A binder at this site on nitrogen regulatory protein P-II has to handle a mixed surface. Helices and an adjoining loop place aliphatic side chains next to an arginine and some aspartates, so covering the greasy parts risks stripping water from charged groups that then need other partners. The binder here is a nanobody. All structures and binding effects below are computed, and none has been measured.

Target sequence: MKKIEAIIRPTKLDEVKEALNRIGVRGMTVTQVAGCGLQKGKKGFYRGSEYTIDLLPKVKIEVVVADSLVDDLLKVITDQVRSGEIGDGKIFVSPIENVVRIRTGETGDGAL

Starting nanobody: EVQLVESGGGLVQAGGSLRLSCVASGITLSGRTLAWYRQPPGNERDWVATIMTRNTNYADSVKGRFTVSRDNAKNTLYLQMNSLEPEDTATYYCWDLKNNIWGQGTLVTVSS

Computed backbone of the complex, before any changes:
């Protein structure tokens, strides 16, 4: 099992949600977050370097999927959100040891 | 120009089988996420099946009866439909997720 965390533009949320539904990914958690960007030309210093901190609105989508679906999921998300420009976002993949469905006590891939 | 062209529709008796084809031009189907949809007369378009690089998924109403596959050498997507029921009567469309492109549709009529 893997956890997929996709940090993307808020304007892409609906497209990603629809695409995930069509590939059979049913459970997801969406969190509103802020991303930090750096631009030269505005005042600010950190360790002797001039920089600008701008927090931009983003959304984080979290899903947990079976290992066999990971590559297809990454491709689906990427196909929906990629513009080629700075700010397209990132997808993090991390292992998950186990999942428990609270209602039924089901565990592992069966609880997804 | 990207085009999807469905074929193989027709009249069939309940319990029969049909295989639909979707031939692509202007894109290579290998590694793409593709789907079949259907539109029953007077109703909205319903999702039928999706094929990804490694995985397939089916609507509950067709699971066990329909099989989606692709032939990369022929650049063709297939839908094998077995144990057809009158409720399967619809125009069937193939769809490419990346380009959001539909074919023209092929009509399947299942008589009782």
């Amino acid at each position: 099992m893997k956890k997929i965390e996709a940090i993307i533009r808020p304007t892409k949320l609906d497209e990603v949600k629809e695409a995930l539904n069509r590939i059979g990914v049913r459970g997801m958690t969406v969190t509103q977050v802020a991303g930090c960007g750096l631009q030269k030309g505005k005042k600010g210093f950190y360790r002797g370097s001039e920089y600008t901190i701008d927090l931009l609105p983003k959304v984080k989508i979290e899903v947990v999927v079976a290992d066999s679906l990971v590559d297809d999921l990454l491709k689906v998300i990427t196909d929906q959100v990629r513009s080629g420009e700075i700010g397209d976002g990132k997808i993090f993949v991390s292992p998950i040891e186990n999942v428990v469905r609270i209602r039924t006590g089901e565990t592992g891939d069966g609880a997804l | 120009e990207v085009q999807l062209v469905e074929s193989g529709g027709g009249l069939v008796q309940a319990g029969g089988s049909l295989r639909l084809s979707c031939v692509a031009s202007g894109i290579t189907l290998s590694g793409r996420t593709l789907a079949w949809y259907r539109q029953p007369p007077g109703n909205e378009r319903d999702w039928v099946a999706t094929i990804m690089t490694r995985n397939t998924n089916y609507a509950d109403s067709v699971k066990g009866r329909f099989t989606v596959s692709r032939d990369n050498a022929k650049n063709t997507l297939y839908l094998q439909m077995n144990s057809l029921e009158p409720e399967d009567t619809a125009t069937y469309y193939c769809w490419d997720l990346k380009n959001n492109i539909w074919g023209q549709g092929t009509l399947v009529t299942v008589s009782s």

Numbering runs sequentially along each chain and follows no antibody scheme. Each variant is compared with the incumbent, meaning the best design up to that point.

## Variant 1: CDR1 position 33

The edit is asparagine in place of the nanobody's Thr33, which only grazes the target's Ile23 and Val76. This variant is expected to be a weaker binder than the starting design, which remains the incumbent. No reliable pose emerges, but a polar amide is plausibly a poor neighbour for these aliphatic side chains.

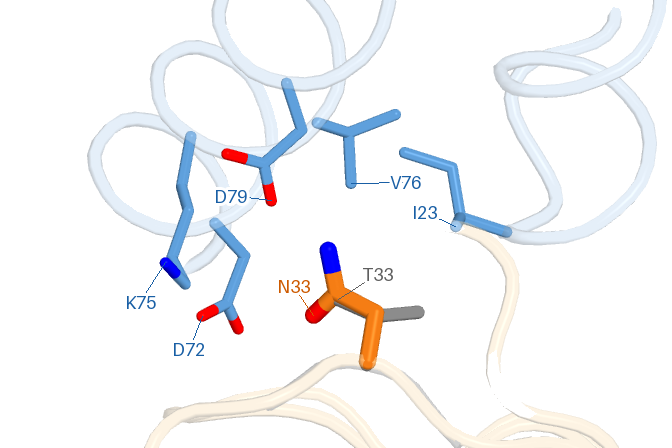
Asparagine in place of Thr33, overlaid on the earlier pose near Ile23 and Val76, with the old side chain gray, the new one orange and target residues blue. These views use one predicted model apiece and draw its polar contacts as dashes; a bond that most other predictions lack is treated as absent in the text.

## Variant 2: CDR2 position 50

Here asparagine goes in place of Thr50, which hydrogen-bonds to the backbone of the target's Arg22 and rests against its Ile23. The edit is predicted to impair binding and is dropped. The complex cannot be modelled with confidence. Asparagine can still form hydrogen bonds, but it has a different reach and lacks threonine's methyl group, so it may fit less well.

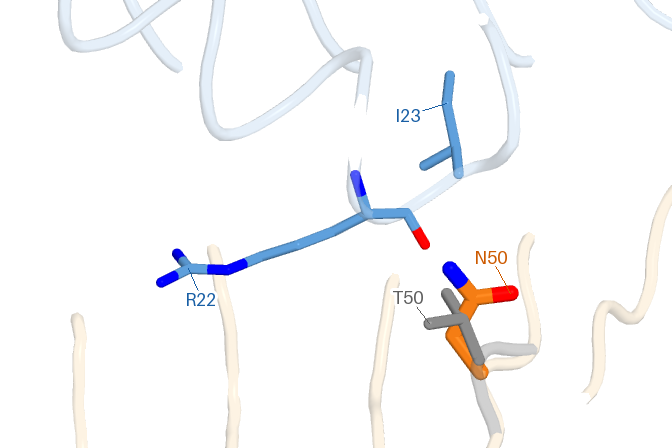
Asparagine in place of Thr50, overlaid on the earlier pose beside target Arg22 and Ile23.

## Variant 3: CDR3 position 97

Leu97 lightly brushes the target's Ala19, Val76 and Gln80. Putting tyrosine in its place is predicted to be deleterious, so leucine stays. The variant has no dependable pose, and one can only suggest that a long, rigid ring is awkward to fit against this helical surface.

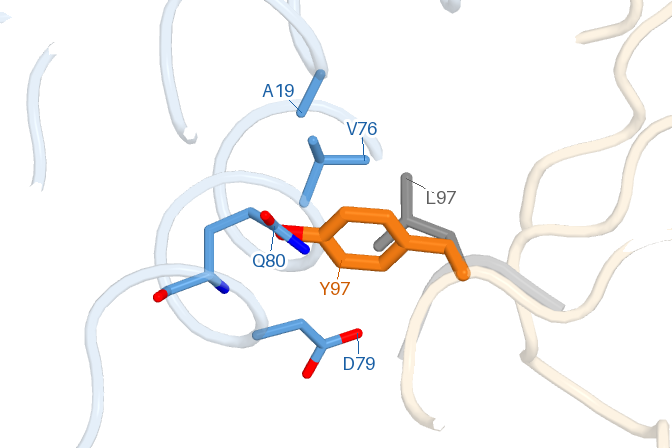
Tyrosine in place of Leu97, overlaid on the earlier pose near target Ala19, Val76 and Gln80.

## Variant 4: CDR2 position 53

This variant has tyrosine in place of Thr53, whose backbone hydrogen-bonds to the target's Asp72. It is predicted to diminish binding and is not kept. Its placement on the target is uncertain. Tyrosine has the same backbone groups to offer, so the trouble may be bulk where the loop approaches the helix.

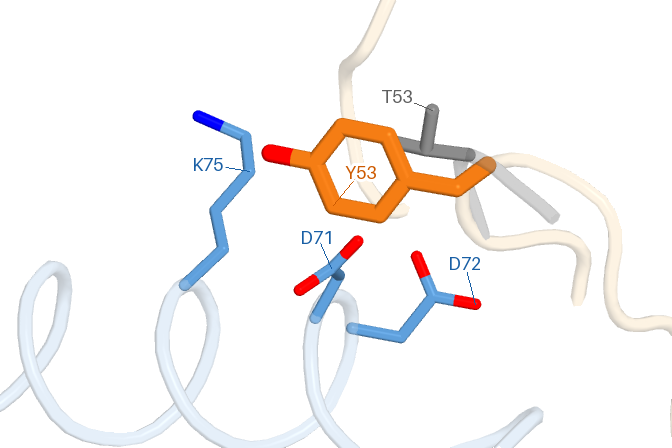
Tyrosine in place of Thr53, overlaid on the earlier pose near target Asp71, Asp72 and Lys75.

## Variant 5: CDR2 position 55

Serine goes in place of Asn55. The asparagine hydrogen-bonds to the backbone of the target's Ser68, lies against Leu69, and bonds to Asp72 through both backbone and side chain. The edit is predicted to boost binding, and this variant becomes the incumbent.

Ser55 gives up the bond to Ser68 but keeps the other interactions. The nanobody's Trp47 now meets the target's Ile23, and its Asn57 reaches Leu69 as Met52 leaves it. A short hydroxyl side chain probably satisfies the carboxylate while letting the neighbours settle closer.

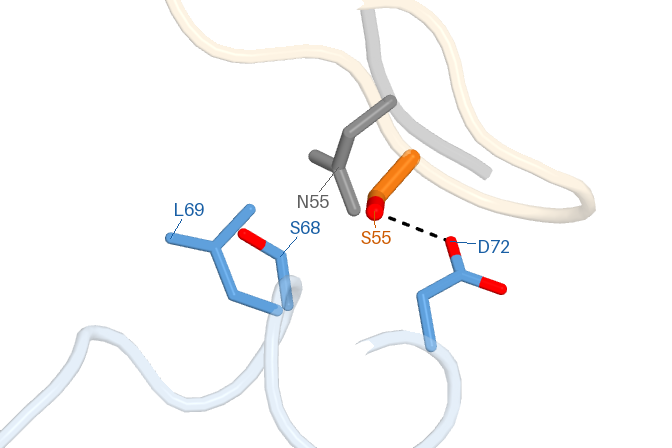
Serine in place of Asn55, with target Ser68, Leu69 and Asp72.

## Variant 6: CDR2 position 55

Next is valine in place of Ser55, the residue that touches the target's Leu69 and hydrogen-bonds to its Asp72. The result is expected to be a much weaker binder, and serine is retained. No trustworthy pose is found. Valine cannot donate a side-chain hydrogen bond, and its branching may crowd the backbone's approach to Asp72.

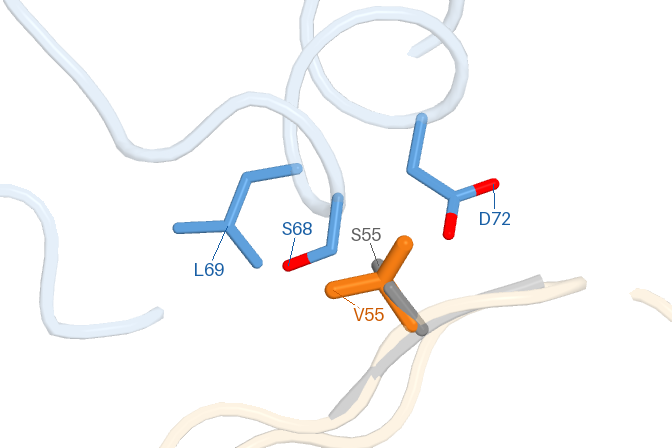
Valine in place of Ser55, overlaid on the earlier pose with target Ser68, Leu69 and Asp72.

## Variant 7: CDR3 position 95

Trp95 lies against the target's Arg22, and the edit puts histidine in its place. This is predicted to be highly damaging and is discarded. The binding mode is left unresolved. An indole gives arginine a broad, electron-rich face to rest on, which the smaller, more polar imidazole probably cannot match.

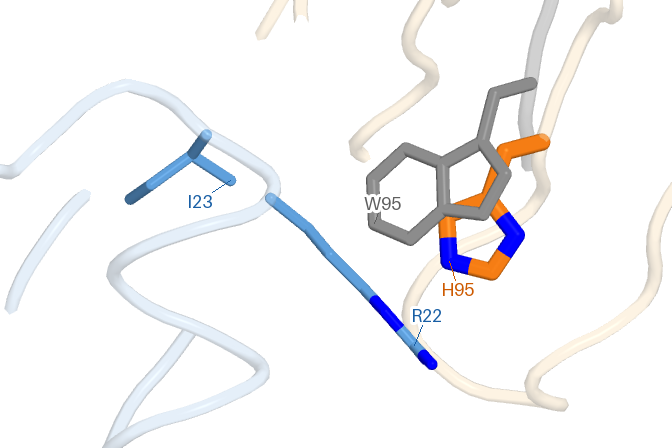
Histidine in place of Trp95, with target Arg22 and Ile23.

## Variant 8: CDR2 position 55

With histidine in place of Ser55, the contacts in question are again those to the target's Leu69 and Asp72. The edit is predicted to impair binding severely, leaving the incumbent as it is. There is no convincing pose to inspect. Histidine can donate a hydrogen bond, so its size and geometry are the likelier problem.

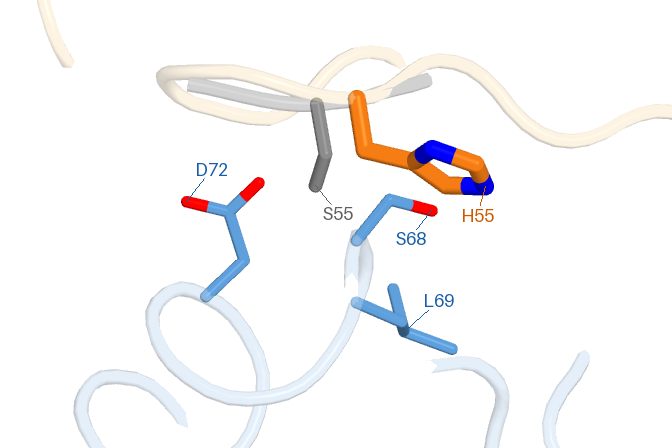
Histidine in place of Ser55, with target Ser68, Leu69 and Asp72.

## Variant 9: CDR3 position 97

In the incumbent, Leu97 sits against the target's Ala19 and Val76. Valine in its place is predicted to diminish binding and is not adopted.

Val97 contacts the target's Arg22 instead, while the nanobody's Tyr37 loses its packing against that arginine and Asn100 loses its hydrogen bond to it. Valine seems too short to span the patch that leucine covers. Given the tyrosine result, an intermediate reach appears to suit this position.

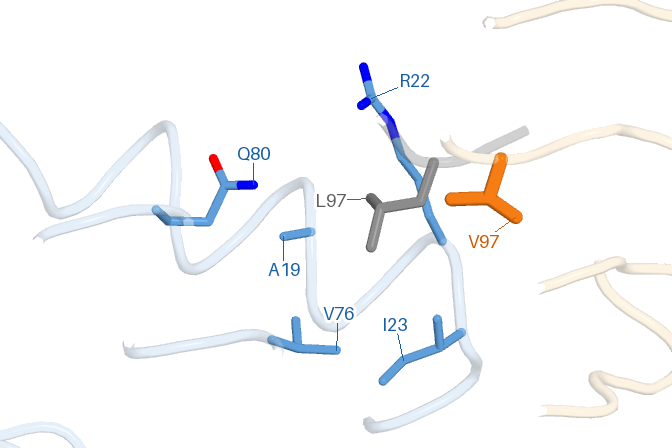
Valine in place of Leu97, with target Ala19, Arg22 and Val76.

## Variant 10: CDR2 position 50

The edit is valine in place of Thr50, which in the incumbent both leans on the target's Ile23 and hydrogen-bonds to its backbone. This variant is expected to be a weaker binder, so threonine stays.

Valine preserves the packing but loses the bond. The nanobody's Met52 gains contact with Ile23, and its Trp47 replaces Tyr37 in bonding to the target's Arg22 backbone. Since valine and threonine are nearly the same shape, the missing hydroxyl is the likely cost.

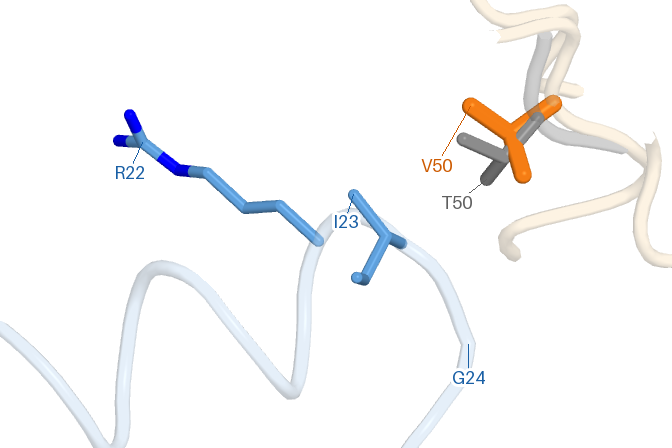
Valine in place of Thr50, with target Arg22, Ile23 and Gly24.

## Variant 11: CDR3 position 95

Glutamate goes in place of Trp95, the ring that rests on the target's Arg22. The edit is predicted to be strongly deleterious and is set aside. A salt bridge looks possible on paper, yet no reliable pose appears. As with histidine, the loss of a large aromatic surface probably dominates, and an opposite charge does not make up for it.

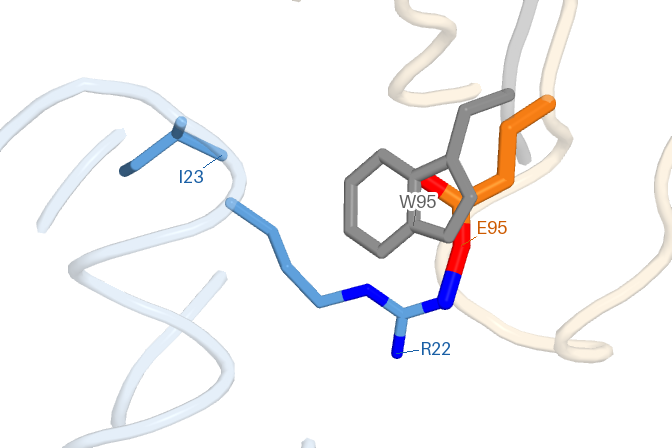
Glutamate in place of Trp95, with target Arg22 and Ile23.

## Variant 12: CDR2 position 54

Arg54 contacts the incumbent's target through a backbone hydrogen bond to Asp72. Glycine in its place is predicted to diminish binding sharply, and the arginine is kept. The variant cannot be placed with confidence. Glycine could make the same bond, but it may leave the loop too flexible to hold the required shape.

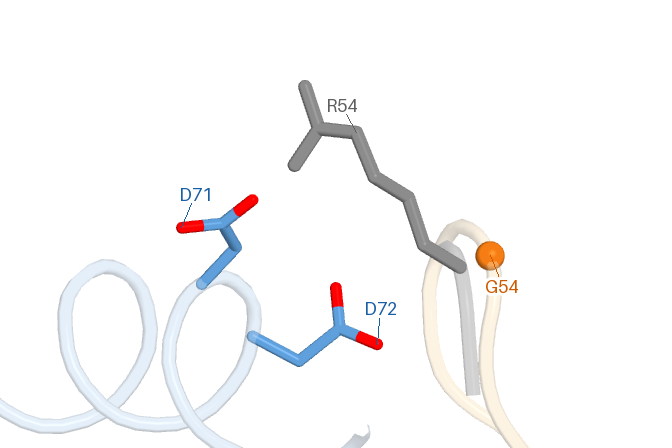
Glycine in place of Arg54, overlaid on the earlier pose with target Asp71 and Asp72.

## Variant 13: CDR2 position 53

This edit puts alanine in place of Thr53, which hydrogen-bonds through its backbone to the target's Asp72. It is predicted to improve binding greatly, and the variant takes over as incumbent, carrying Ser55 with it.

Ala53 makes only glancing contact with Asp72, so its own contacts do not explain the gain. A smaller side chain may help the loop seat against the helix, which would also fit the tyrosine result.

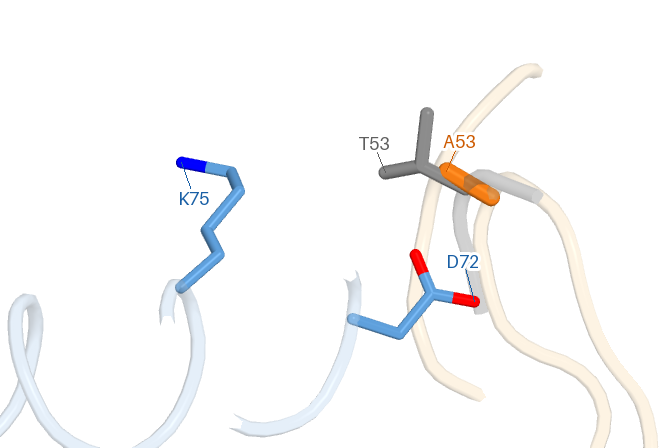
Alanine in place of Thr53, with target Asp72 and Lys75.

## Variant 14: CDR2 position 54

Serine goes in place of Arg54. In the new incumbent, the arginine hydrogen-bonds to the backbone of the target's Asp71 and engages Asp72 by a salt bridge and its own backbone. The edit is predicted to be neutral, and the incumbent stands.

Ser54 keeps the backbone bond to Asp72 and adds a hydroxyl bond to it. Positive charge therefore looks dispensable. The contrast with glycine, though seen in a different background, suggests that loop stiffness or a side-chain donor matters more.

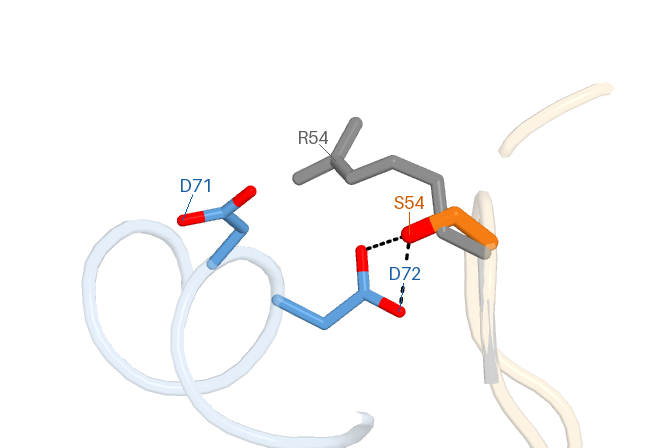
Serine in place of Arg54, with target Asp71 and Asp72.

## Variant 15: CDR2 position 55

Here aspartate is tried in place of Ser55, which still touches the target's Leu69 and bonds to its Asp72. The variant is expected to be a far weaker binder and is not carried forward.

Asp55 has no stable target contact, and the pose shifts. The nanobody's Tyr37 lets go of the target's Arg22, which Trp47 and Thr50 now engage. Trp47 leaves Ile23, and the nanobody's Thr33 bonds to Asp72. Repulsion between Asp55 and the target's Asp72 is the likely trigger.

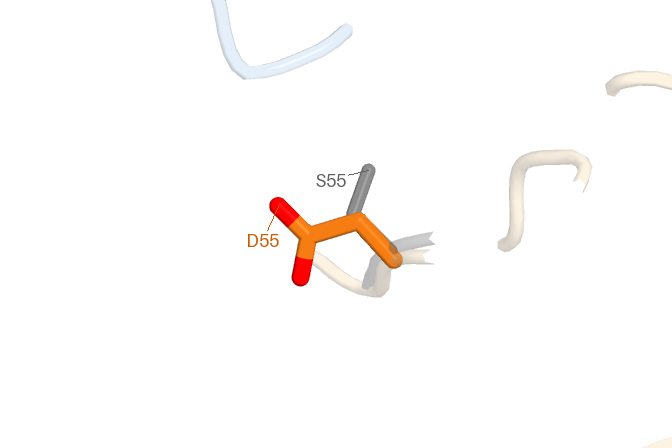
Aspartate in place of Ser55, with the old binder overlaid on the new pose and no target residue close enough to draw.

## Variant 16: CDR1 position 33

Thr33 just skims the target's Ile23 and Val76, and this variant has valine in its place. The edit is predicted to be advantageous and joins Ala53 and Ser55 in the incumbent.

Val33 makes the same light contacts, so no new interaction accounts for the gain. Exchanging a hydroxyl for a methyl may make it cheaper to exclude water beside these aliphatic residues, consistent with the asparagine result.

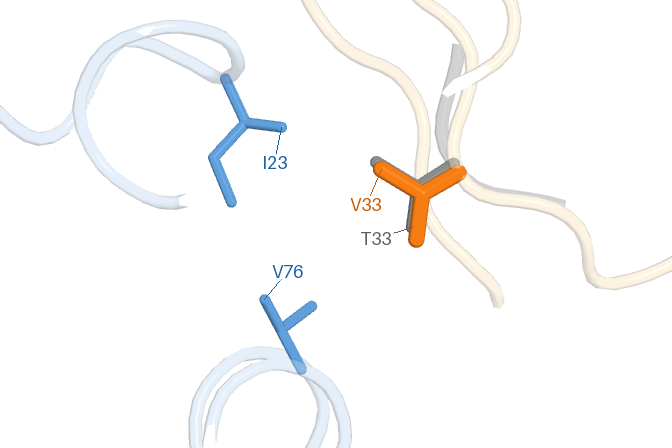
Valine in place of Thr33, with target Ile23 and Val76.

## Variant 17: CDR2 position 50

The edit is serine in place of Thr50, which packs against the target's Ile23 and bonds to its backbone. It is predicted to be very damaging, so threonine remains.

Ser50 keeps both interactions, and the nanobody's Asn57 even gains a bond to the Ile23 backbone, so the contacts do not explain the loss. Threonine's methyl may fill space or hold the hydroxyl in position. Alongside valine and asparagine, this suggests that both the branching and the hydroxyl matter.

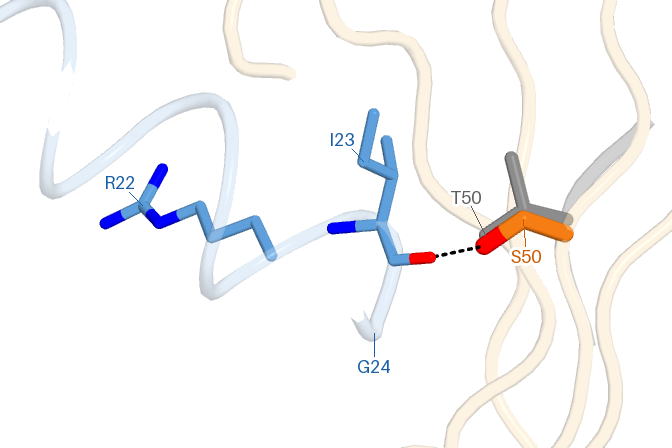
Serine in place of Thr50, with target Arg22, Ile23 and Gly24.

## Variant 18: CDR3 position 99

Tyrosine goes in place of Asn99, which has no persistent contact with the target. The edit is predicted to be tolerated, with essentially no change, and the incumbent is kept. Tyr99 does not engage the target either, presumably because this position lies outside the interface.

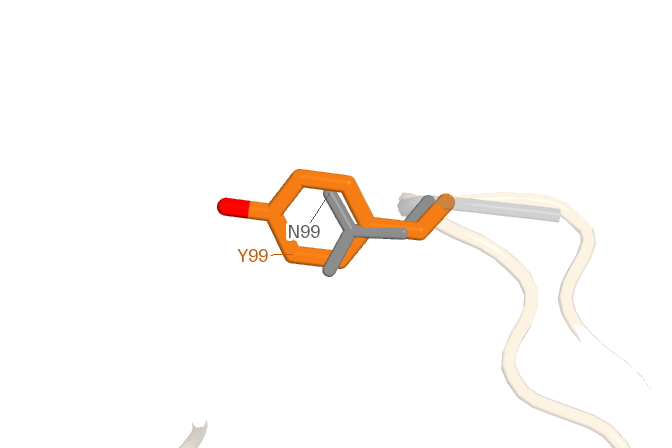
Tyrosine in place of Asn99, with no target residue close enough to draw.

## What this target wants

The best design overall has valine in place of Thr33, alanine in place of Thr53 and serine in place of Asn55. It is expected to be a much stronger binder than the starting nanobody, and its interface is modelled with confidence.

Final nanobody: EVQLVESGGGLVQAGGSLRLSCVASGITLSGRVLAWYRQPPGNERDWVATIMARSTNYADSVKGRFTVSRDNAKNTLYLQMNSLEPEDTATYYCWDLKNNIWGQGTLVTVSS

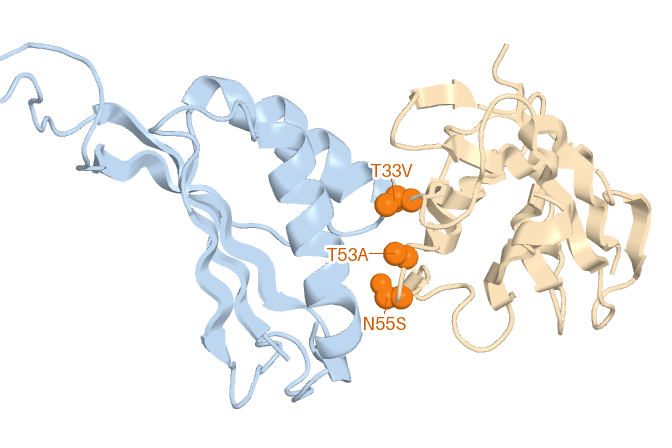
The final complex, with the target pale blue, the nanobody pale orange and the side chains that differ from the start as orange spheres.

Around the target's Arg22 and Ile23, the predictions favor a large aromatic at binder position 95 and threonine at 50, where it combines packing with a bond to the target backbone. The binder's Tyr37, Trp47 and Asn100 also contact this region, though none was varied. On the neighbouring aliphatic surface, they favor leucine at 97 over the target's Ala19 and Val76, and nonpolar valine at 33.

Around the target's Asp72, they favor a compact CDR2 that supplies hydrogen-bond donors: alanine at 53, arginine or serine at 54, and serine at 55. The binder's Met52 and Asn57, also never varied, add packing against the target's Leu73 and Leu69 respectively.

The predictions argue against bulky rings at 53, 55 and 97, an acidic or branched residue at 55, glycine at 54, a shortened side chain at 97 and an amide at 33. They also disfavor every replacement tried for Thr50 and Trp95, even conservative-looking ones.